User: How can a nanobody grip a site where hydrophobic helix side chains lie among polar and charged groups, beside a loop with exposed backbone? The target is a helix-turn-helix transcriptional regulator from Gemmiger, possibly one domain of it.

Target: MKYTATTSPPNRQNHLQVLRLSRGLSQSALAAAVGVSTRTVKYWEHGQRTPKATSLLALAHHFDVPPESLLP

Starting nanobody: QVQLQESGGGLVQAGGSLRLSCAASGSTSDINLMGWYRQAPGKEREFVATINRRGDTNYADSVKGRFTISRDNAKNTVYLQMNSLKPEDTAVYYCAVLIVDRGYRGRIYYYWGQGTQVTVSS

Folding the sequences together gives this model.
């Protein structure tokens, strides 16, 4: 069997949604995992808020990514 | 670049089992997440299961208790054990890996395999 890997372009605006969806998480499930409201996750994914330091570190730890993956 | 080699698909009777495998090669030191997704005819691609570096797993509700994802880090290989198969599990199953490129400001790349057909007859 021949395999060819394909890539998605990097999303420079907001990787949080990509990371969440890749793991099949709802916005409410992610909110529960990092200790915030579902509305807060919605604001982050729409670019209306940037996670503050505590939330940023929790997200980075949860997804095992560097914090810069989660910033514009 | 990462290259993915899938195997294990095929035709099986309802109630049967299959085990899918996907070996990753190339620039594999940065694999953050490995997983399985599927697409049935006329439907959108859907999440099935993922496993991260620490061994934490996530499953779609439709497969919980029936499917088990695992990985062999030494071989950079992810497996999907599919038990109690149902006709609605019929789909092309895709392996995917997520790479975080720490040298490029944490840029995220997704690599997909070509897919393997799973057909569950009633």
């Amino acid at each position: 069997m021949k395999y060819t890997a394909t890539t998605s372009p990097p999303n420079r605006q907001n990787h949080l949604q990509v990371l969440r969806l890749s793991r099949g998480l709802s916005q409410s499930a992610l909110a529960a995992a990092v200790g915030v409201s579902t509305r807060t996750v919605k604001y982050w994914e729409h670019g209306q808020r940037t996670p503050k330091a505590t939330s940023l570190l929790a997200l980075a730890h949860h997804f095992d990514v560097p914090p810069e993956s989660l910033l514009p | 670049q990462v290259q993915l080699q899938e195997s294990g698909g095929g035709l099986v009777q309802a109630g049967g089992s299959l085990r899918l495998s996907c070996a990753a090669s190339g620039s594999t030191s940065d694999i953050n997440l490995m997983g399985w997704y599927r697409q049935a005819p006329g439907k959108e691609r859907e999440f099935v299961a993922t496993i991260n570096r620490r061994g934490d797993t996530n499953y779609a509700d439709s497969v919980k208790g029936r499917f088990t994802i695992s990985r062999d880090n030494a071989k950079n290989t992810v497996y999907l054990q599919m038990n109690s198969l149902k006709p609605e599990d019929t789909a092309v199953y895709y392996c995917a890996v997520l790479i975080v490129d720490r040298g490029y400001r944490g840029r995220i790349y997704y690599y997909w395999g070509q897919g393997t057909q799973v057909t569950v007859s009633s």

Advisor: It has to cover the nonpolar surface while satisfying the polar groups it buries. All structures and outcomes here are computed, with no binder made or assayed. Numbering is sequential along each chain, not an antibody scheme, and residues are the binder's unless marked as the target's. Each mutant builds on the best design so far.

User: What does p.Arg53Tyr/p.Arg54Ser/p.Arg107Tyr do?

Advisor: It brings a large predicted loss. Arg107 in CDR3 starts near the like charge of target Arg12, while both CDR2 arginines graze target Asp64. Lost attraction may outweigh relieved repulsion, but the mutant cannot be placed reliably.

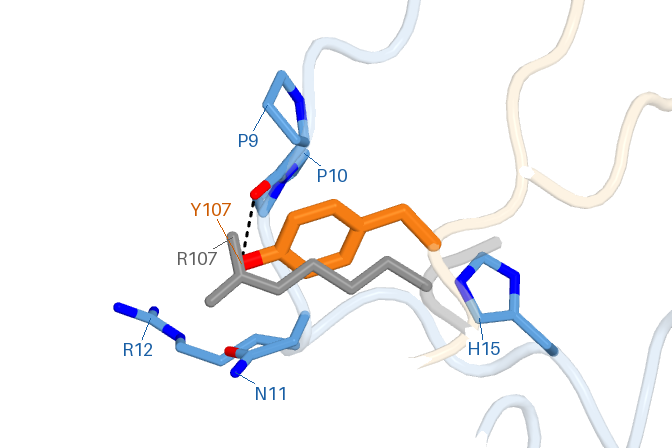
p.Arg107Tyr near target Arg12 and His15, with the old side chain gray, the new orange and target residues blue. Only one of the repeated predictions is pictured each time, with dashes for its possible hydrogen bonds; the text counts only contacts that most of the models share.

User: And p.Leu98Asn/p.Tyr111Met?

Advisor: Predicted binding is much weaker. In CDR3, Leu98 normally rests against target Leu19, and Tyr111 against target Ala5 and Thr7. No dependable arrangement emerges, though polar asparagine plausibly makes a poor partner for leucine.

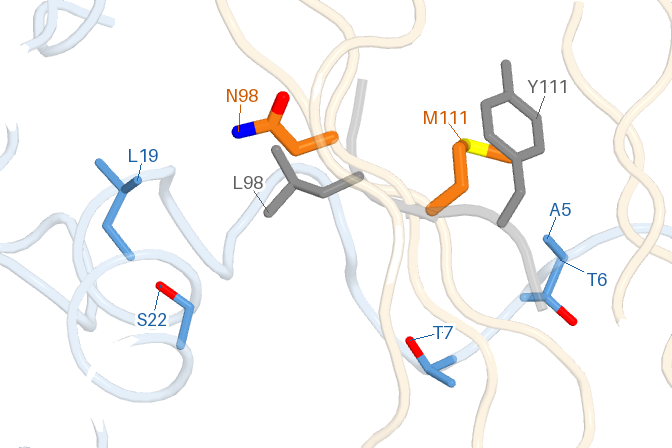
p.Leu98Asn/p.Tyr111Met with target Ala5, Thr7 and Leu19.

User: What about p.Thr50Asp/p.Leu98Pro/p.Gly106Val?

Advisor: The predicted loss is large, and the binding geometry uncertain. Proline may distort CDR3, valine may disturb the Gly106 backbone hydrogen bond to target Ser69, and aspartate adds charge near target Ser22 and Arg23.

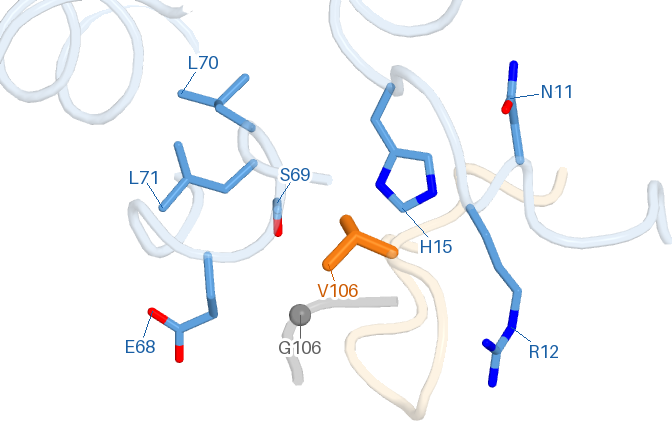
p.Gly106Val laid onto the earlier pose, near target His15 and Ser69.

User: How does p.Arg102Glu/p.Arg105Lys fare?

Advisor: Predicted binding is far weaker, with no trustworthy placement. Arg102 originally lies against target Pro66, and Arg105 brushes target Glu68. Glutamate might be repelled by this acidic neighborhood.

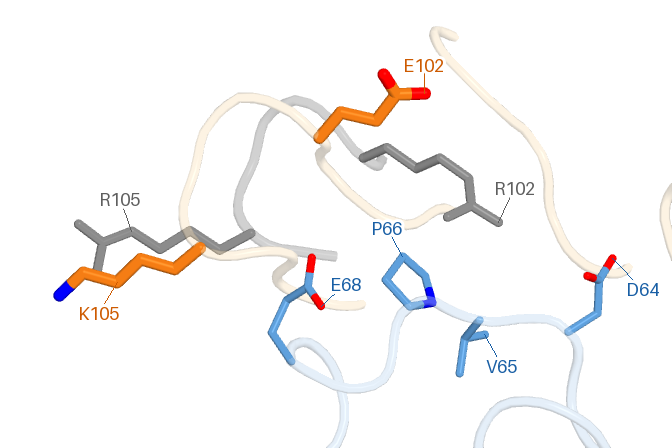
p.Arg102Glu/p.Arg105Lys with target Asp64, Pro66 and Glu68.

User: And p.Leu33Phe/p.Asn58Gln/p.Tyr110Phe?

Advisor: Predicted binding is about unchanged, so the starting design stays. Phe33 covers target Ser22 and Arg23 as leucine does, and Gln58 remains peripheral. Phe110 keeps target Ser22 but gives up the backbone hydrogen bond with target Ser8.

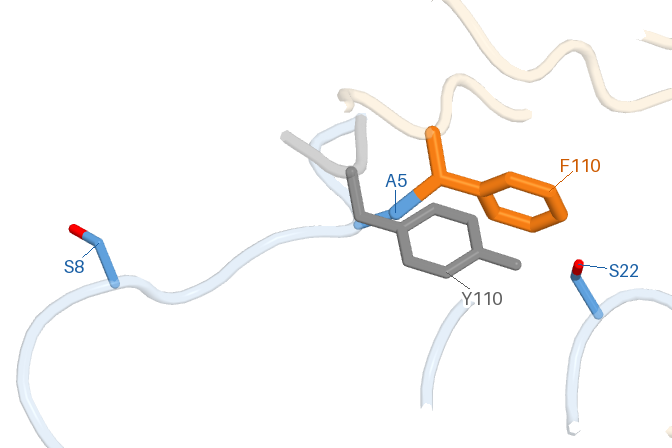
p.Tyr110Phe with target Ala5, Ser8 and Ser22.

User: What follows from p.Asn32Ser/p.Arg102Trp?

Advisor: A predicted loss. Asn32 in CDR1 hydrogen-bonds to target Arg23 and the backbone of target Phe63 and Asp64. Serine may be too short for that, or tryptophan too bulky beside target Pro66, but the new contacts are unresolved.

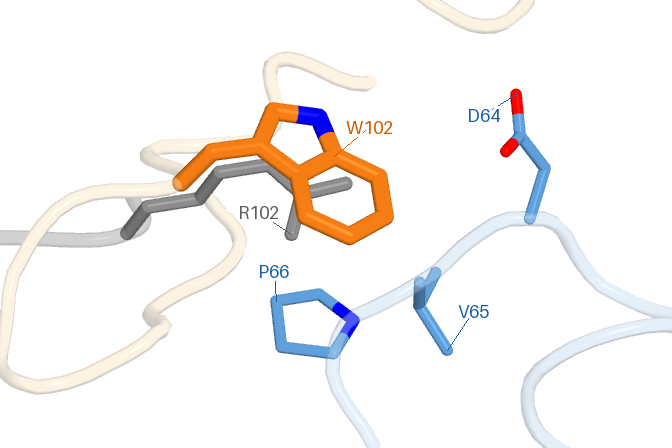
p.Arg102Trp with target Asp64, Val65 and Pro66.

User: And p.Arg54Lys/p.Arg102Asn/p.Gly106Thr?

Advisor: Predicted binding weakens. The nanobody shifts, position 102 leaves target Pro66, and position 106 trades its bond to target Ser69 for contact with target Val65. Asn32 also loses its bonds to target Arg23 and Asp64, which may contribute.

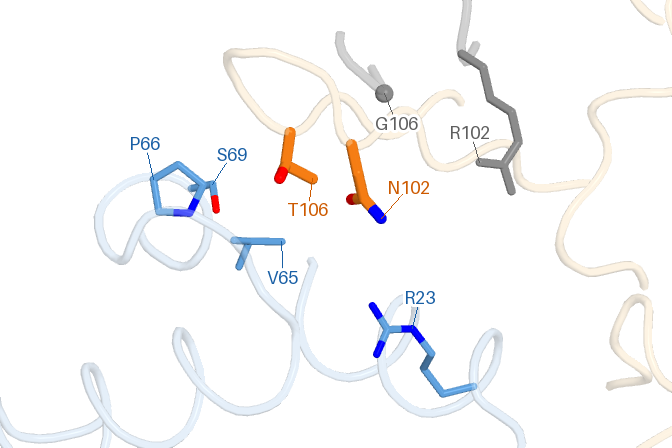
p.Arg102Asn/p.Gly106Thr near target Val65, Pro66 and Ser69, with the old binder laid onto the new pose.

User: What about p.Tyr109Phe/p.Tyr110Trp?

Advisor: This is a predicted gain, and both mutations carry forward. Trp110 gives up the backbone bond with target Ser8 and spreads over target Val18, Leu21 and Ser22, while Asn58 bonds to the backbone of target Arg23. Phe109 makes no lasting contact, so burial by the larger ring seems the likelier cause.

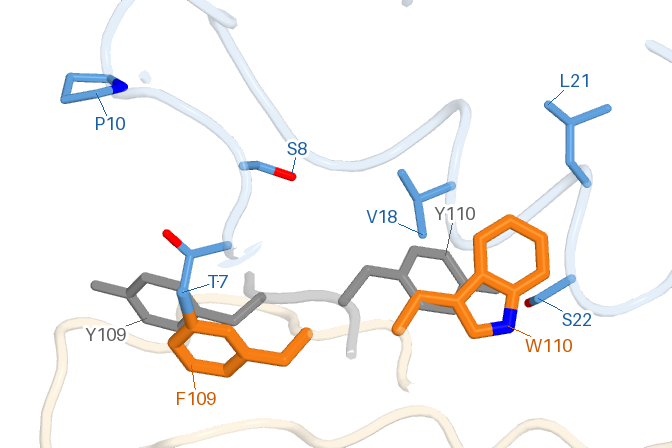
p.Tyr109Phe/p.Tyr110Trp with target Val18, Leu21 and Ser22.

User: And p.Leu33Thr/p.Leu98Arg?

Advisor: Predicted binding falls sharply, leaving no credible complex. Arginine probably suits hydrophobic target Leu19 poorly, and threonine offers target Ser22 and Arg23 less surface.

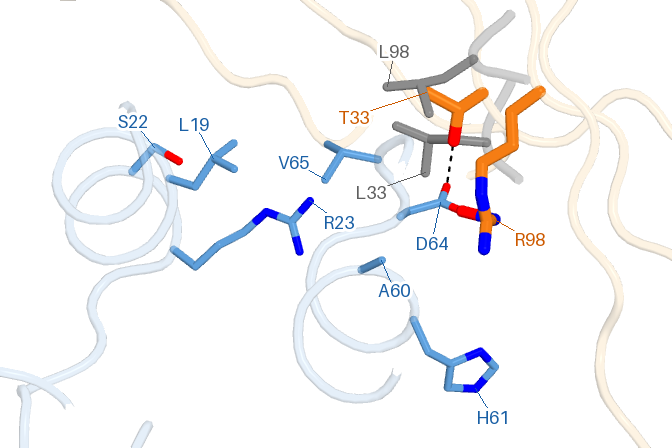
p.Leu33Thr/p.Leu98Arg with target Leu19, Ser22 and Arg23.

User: How about p.Arg105Tyr/p.Tyr111Ile?

Advisor: A large predicted loss results. Ile111 lacks the ring's contact with target Ala5, and Tyr105 finds no stable partner. The binder moves, separating Leu98 from target Leu19, which suggests Tyr111 helps position it.

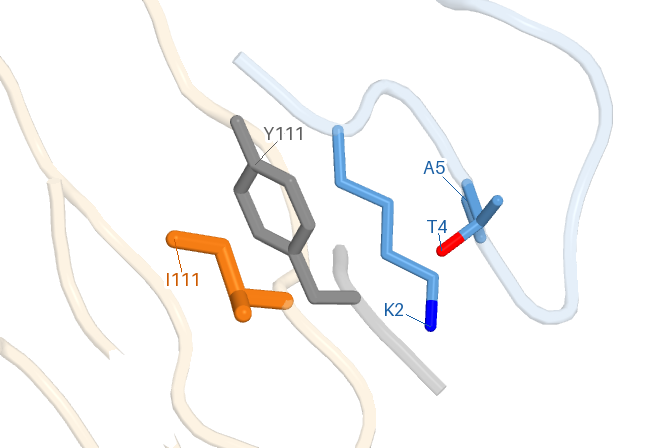
p.Tyr111Ile with target Lys2, Thr4 and Ala5.

User: And p.Leu33Gln/p.Trp110Met?

Advisor: Predicted binding is stronger, making this the best design so far. The Gln33 amide hydrogen-bonds to target Ser22 and Arg23, while Met110 exchanges tryptophan's helix contacts for backbone pairing with target Ser8. Together these apparently outweigh the bonds that Asn32 and Asn58 lose to target Arg23.

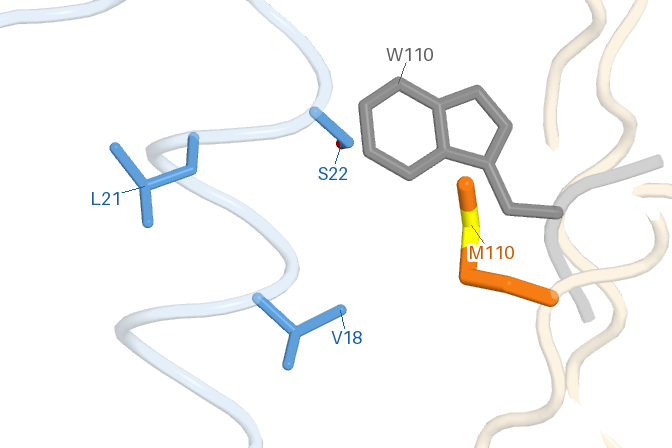
p.Trp110Met with target Val18, Leu21 and Ser22.

User: What does p.Arg107Leu/p.Met110Leu do?

Advisor: Predicted binding holds level, and neither mutation is kept. Position 107 moves from target His15 to target Pro10 and Arg12, and the backbone at 110 bonds to target Thr7 instead of Ser8, seemingly an even exchange.

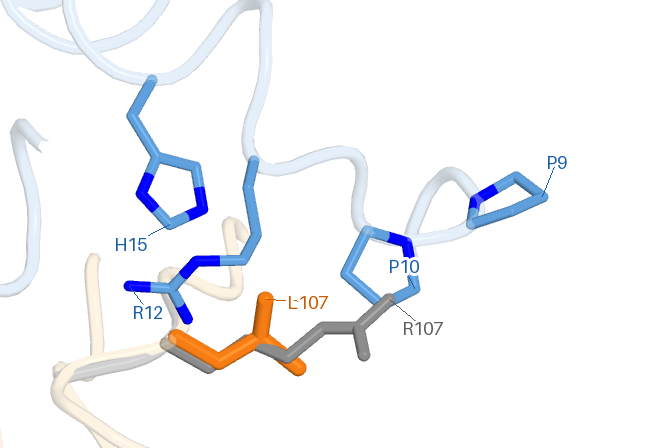
p.Arg107Leu with target Pro10, Arg12 and His15.

User: And p.Val100Met/p.Ile108Met/p.Phe109Leu?

Advisor: The predicted loss is large. Met108 retains target His15 and Leu19, and Leu109 meets target Pro10, but position 100 slides from target Pro66 to Val65. Leu98 and Arg102 lose their packing, perhaps because the longer methionines displace them.

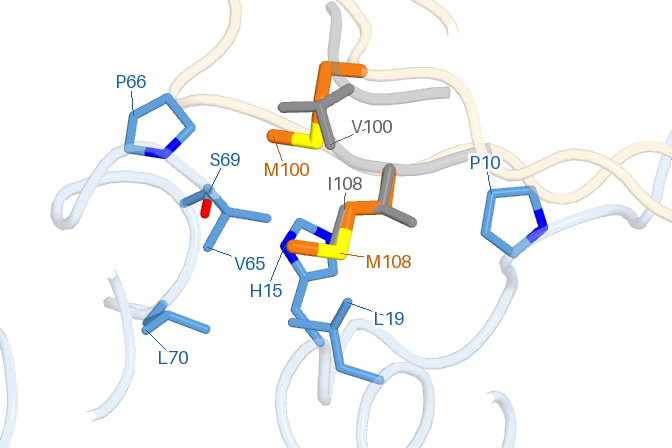
p.Val100Met/p.Ile108Met with target His15, Leu19, Val65 and Pro66.

User: What about p.Arg105Ser/p.Gly106Ile?

Advisor: Weaker binding is predicted. Ile106 touches target Pro66, Glu68 and Ser69, but the backbone bonds from 105 to target Arg12 and from 106 to target Ser69 disappear. Added packing apparently cannot replace them.

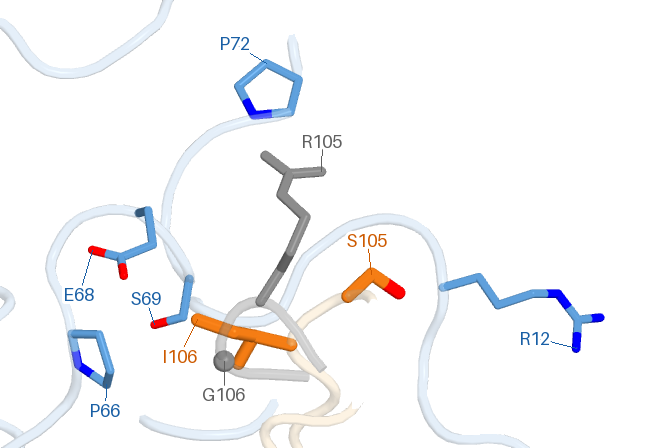
p.Arg105Ser/p.Gly106Ile with target Arg12, Glu68 and Ser69.

User: And p.Arg54Lys/p.Arg102Phe/p.Tyr111Ile?

Advisor: That gives a predicted loss. Lys54 lacks the salt bridge that Arg54 now makes with target Asp64, Ile111 lets go of target Thr7, and the binder shifts. Phe102 still meets target Pro66, so the other mutations may matter more.

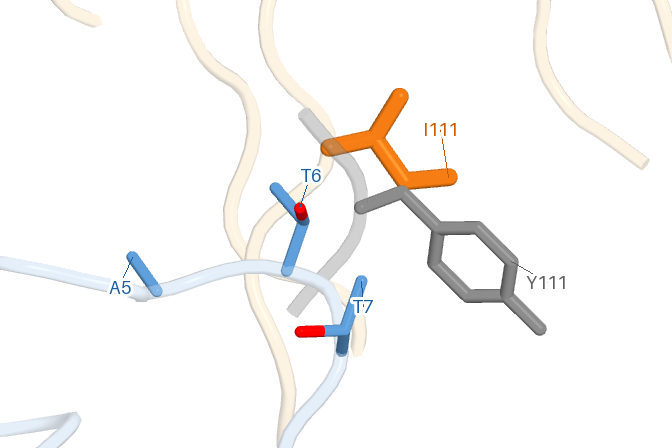
p.Tyr111Ile with target Ala5, Thr6 and Thr7.

User: How does p.Leu98Tyr/p.Gly106Leu fare?

Advisor: Predicted binding is much weaker, and no reliable fit appears. Both mutations add bulk, which could crowd the existing contacts with target Leu19 and Ser69.

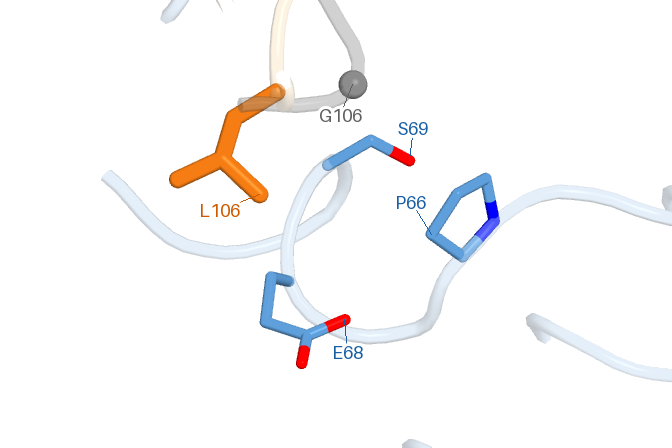
p.Gly106Leu with target Pro66, Glu68 and Ser69.

User: And p.Leu98Ile/p.Ile108Pro?

Advisor: It is a large predicted loss. Ile98 still reaches target Leu19, and Pro108 target His15 and Leu19. Arg105 loses its backbone bond to target Arg12, but the contacts do not explain so big a drop.

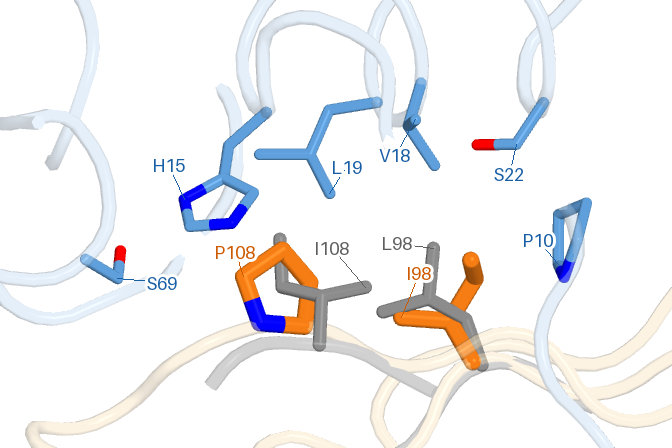
p.Leu98Ile/p.Ile108Pro with target His15, Leu19 and Ser22.

User: What about p.Gln33Leu/p.Thr50Ser/p.Ile99Thr?

Advisor: Predicted binding strengthens, and all three mutations are kept. Leu33 replaces hydrogen bonds with packing against target Ser22 and Arg23, and Asn32 regains its bond to that arginine. Ser50 stays marginal and position 99 has no lasting target contact, so no single mutation earns the credit.

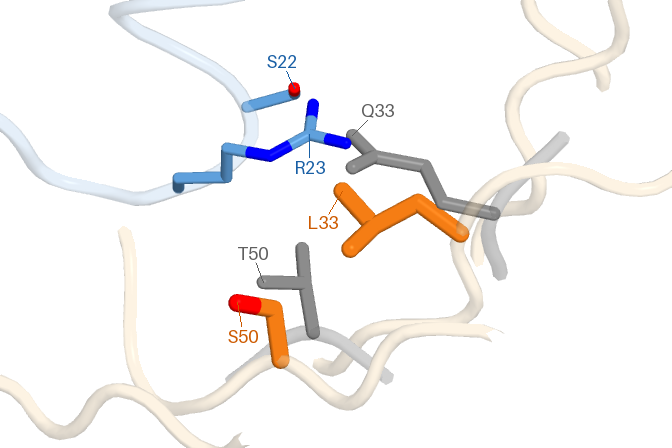
p.Gln33Leu/p.Thr50Ser with target Ser22 and Arg23.

User: Which design is best overall?

Advisor: That mutant, which differs from the start by p.Thr50Ser/p.Ile99Thr/p.Tyr109Phe/p.Tyr110Met. Its predicted binding is far stronger than the starting design's, and its interface is confidently modelled.

Final nanobody: QVQLQESGGGLVQAGGSLRLSCAASGSTSDINLMGWYRQAPGKEREFVASINRRGDTNYADSVKGRFTISRDNAKNTVYLQMNSLKPEDTAVYYCAVLTVDRGYRGRIFMYWGQGTQVTVSS

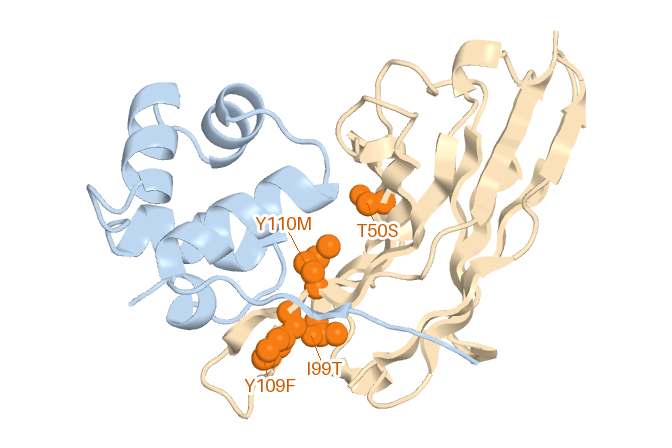
The final complex, with the target pale blue, the binder pale orange and side chains that differ from the start as orange spheres.

User: What does this target want from a binder?

Advisor: The predictions favor an aliphatic center: Leu98 and Ile108 against target Leu19, and Val100, alongside Arg102, against target Pro66. Around target Ser22 and Arg23, they favor hydrogen bonding from Asn32 and packing from Leu33 and framework Tyr37 and Phe47. The stretch from 108 to 112 follows the target's N-terminal loop through backbone hydrogen bonds, with an aromatic Tyr111 resting on it. Positions 33 and 110 accept several medium or large uncharged side chains.

Because the mutations come in groups, individual preferences remain inferences. Still, the predictions argue against adding a side chain at Gly106, replacing Arg102, removing the Tyr111 ring, or changing the shape or polarity of Leu98.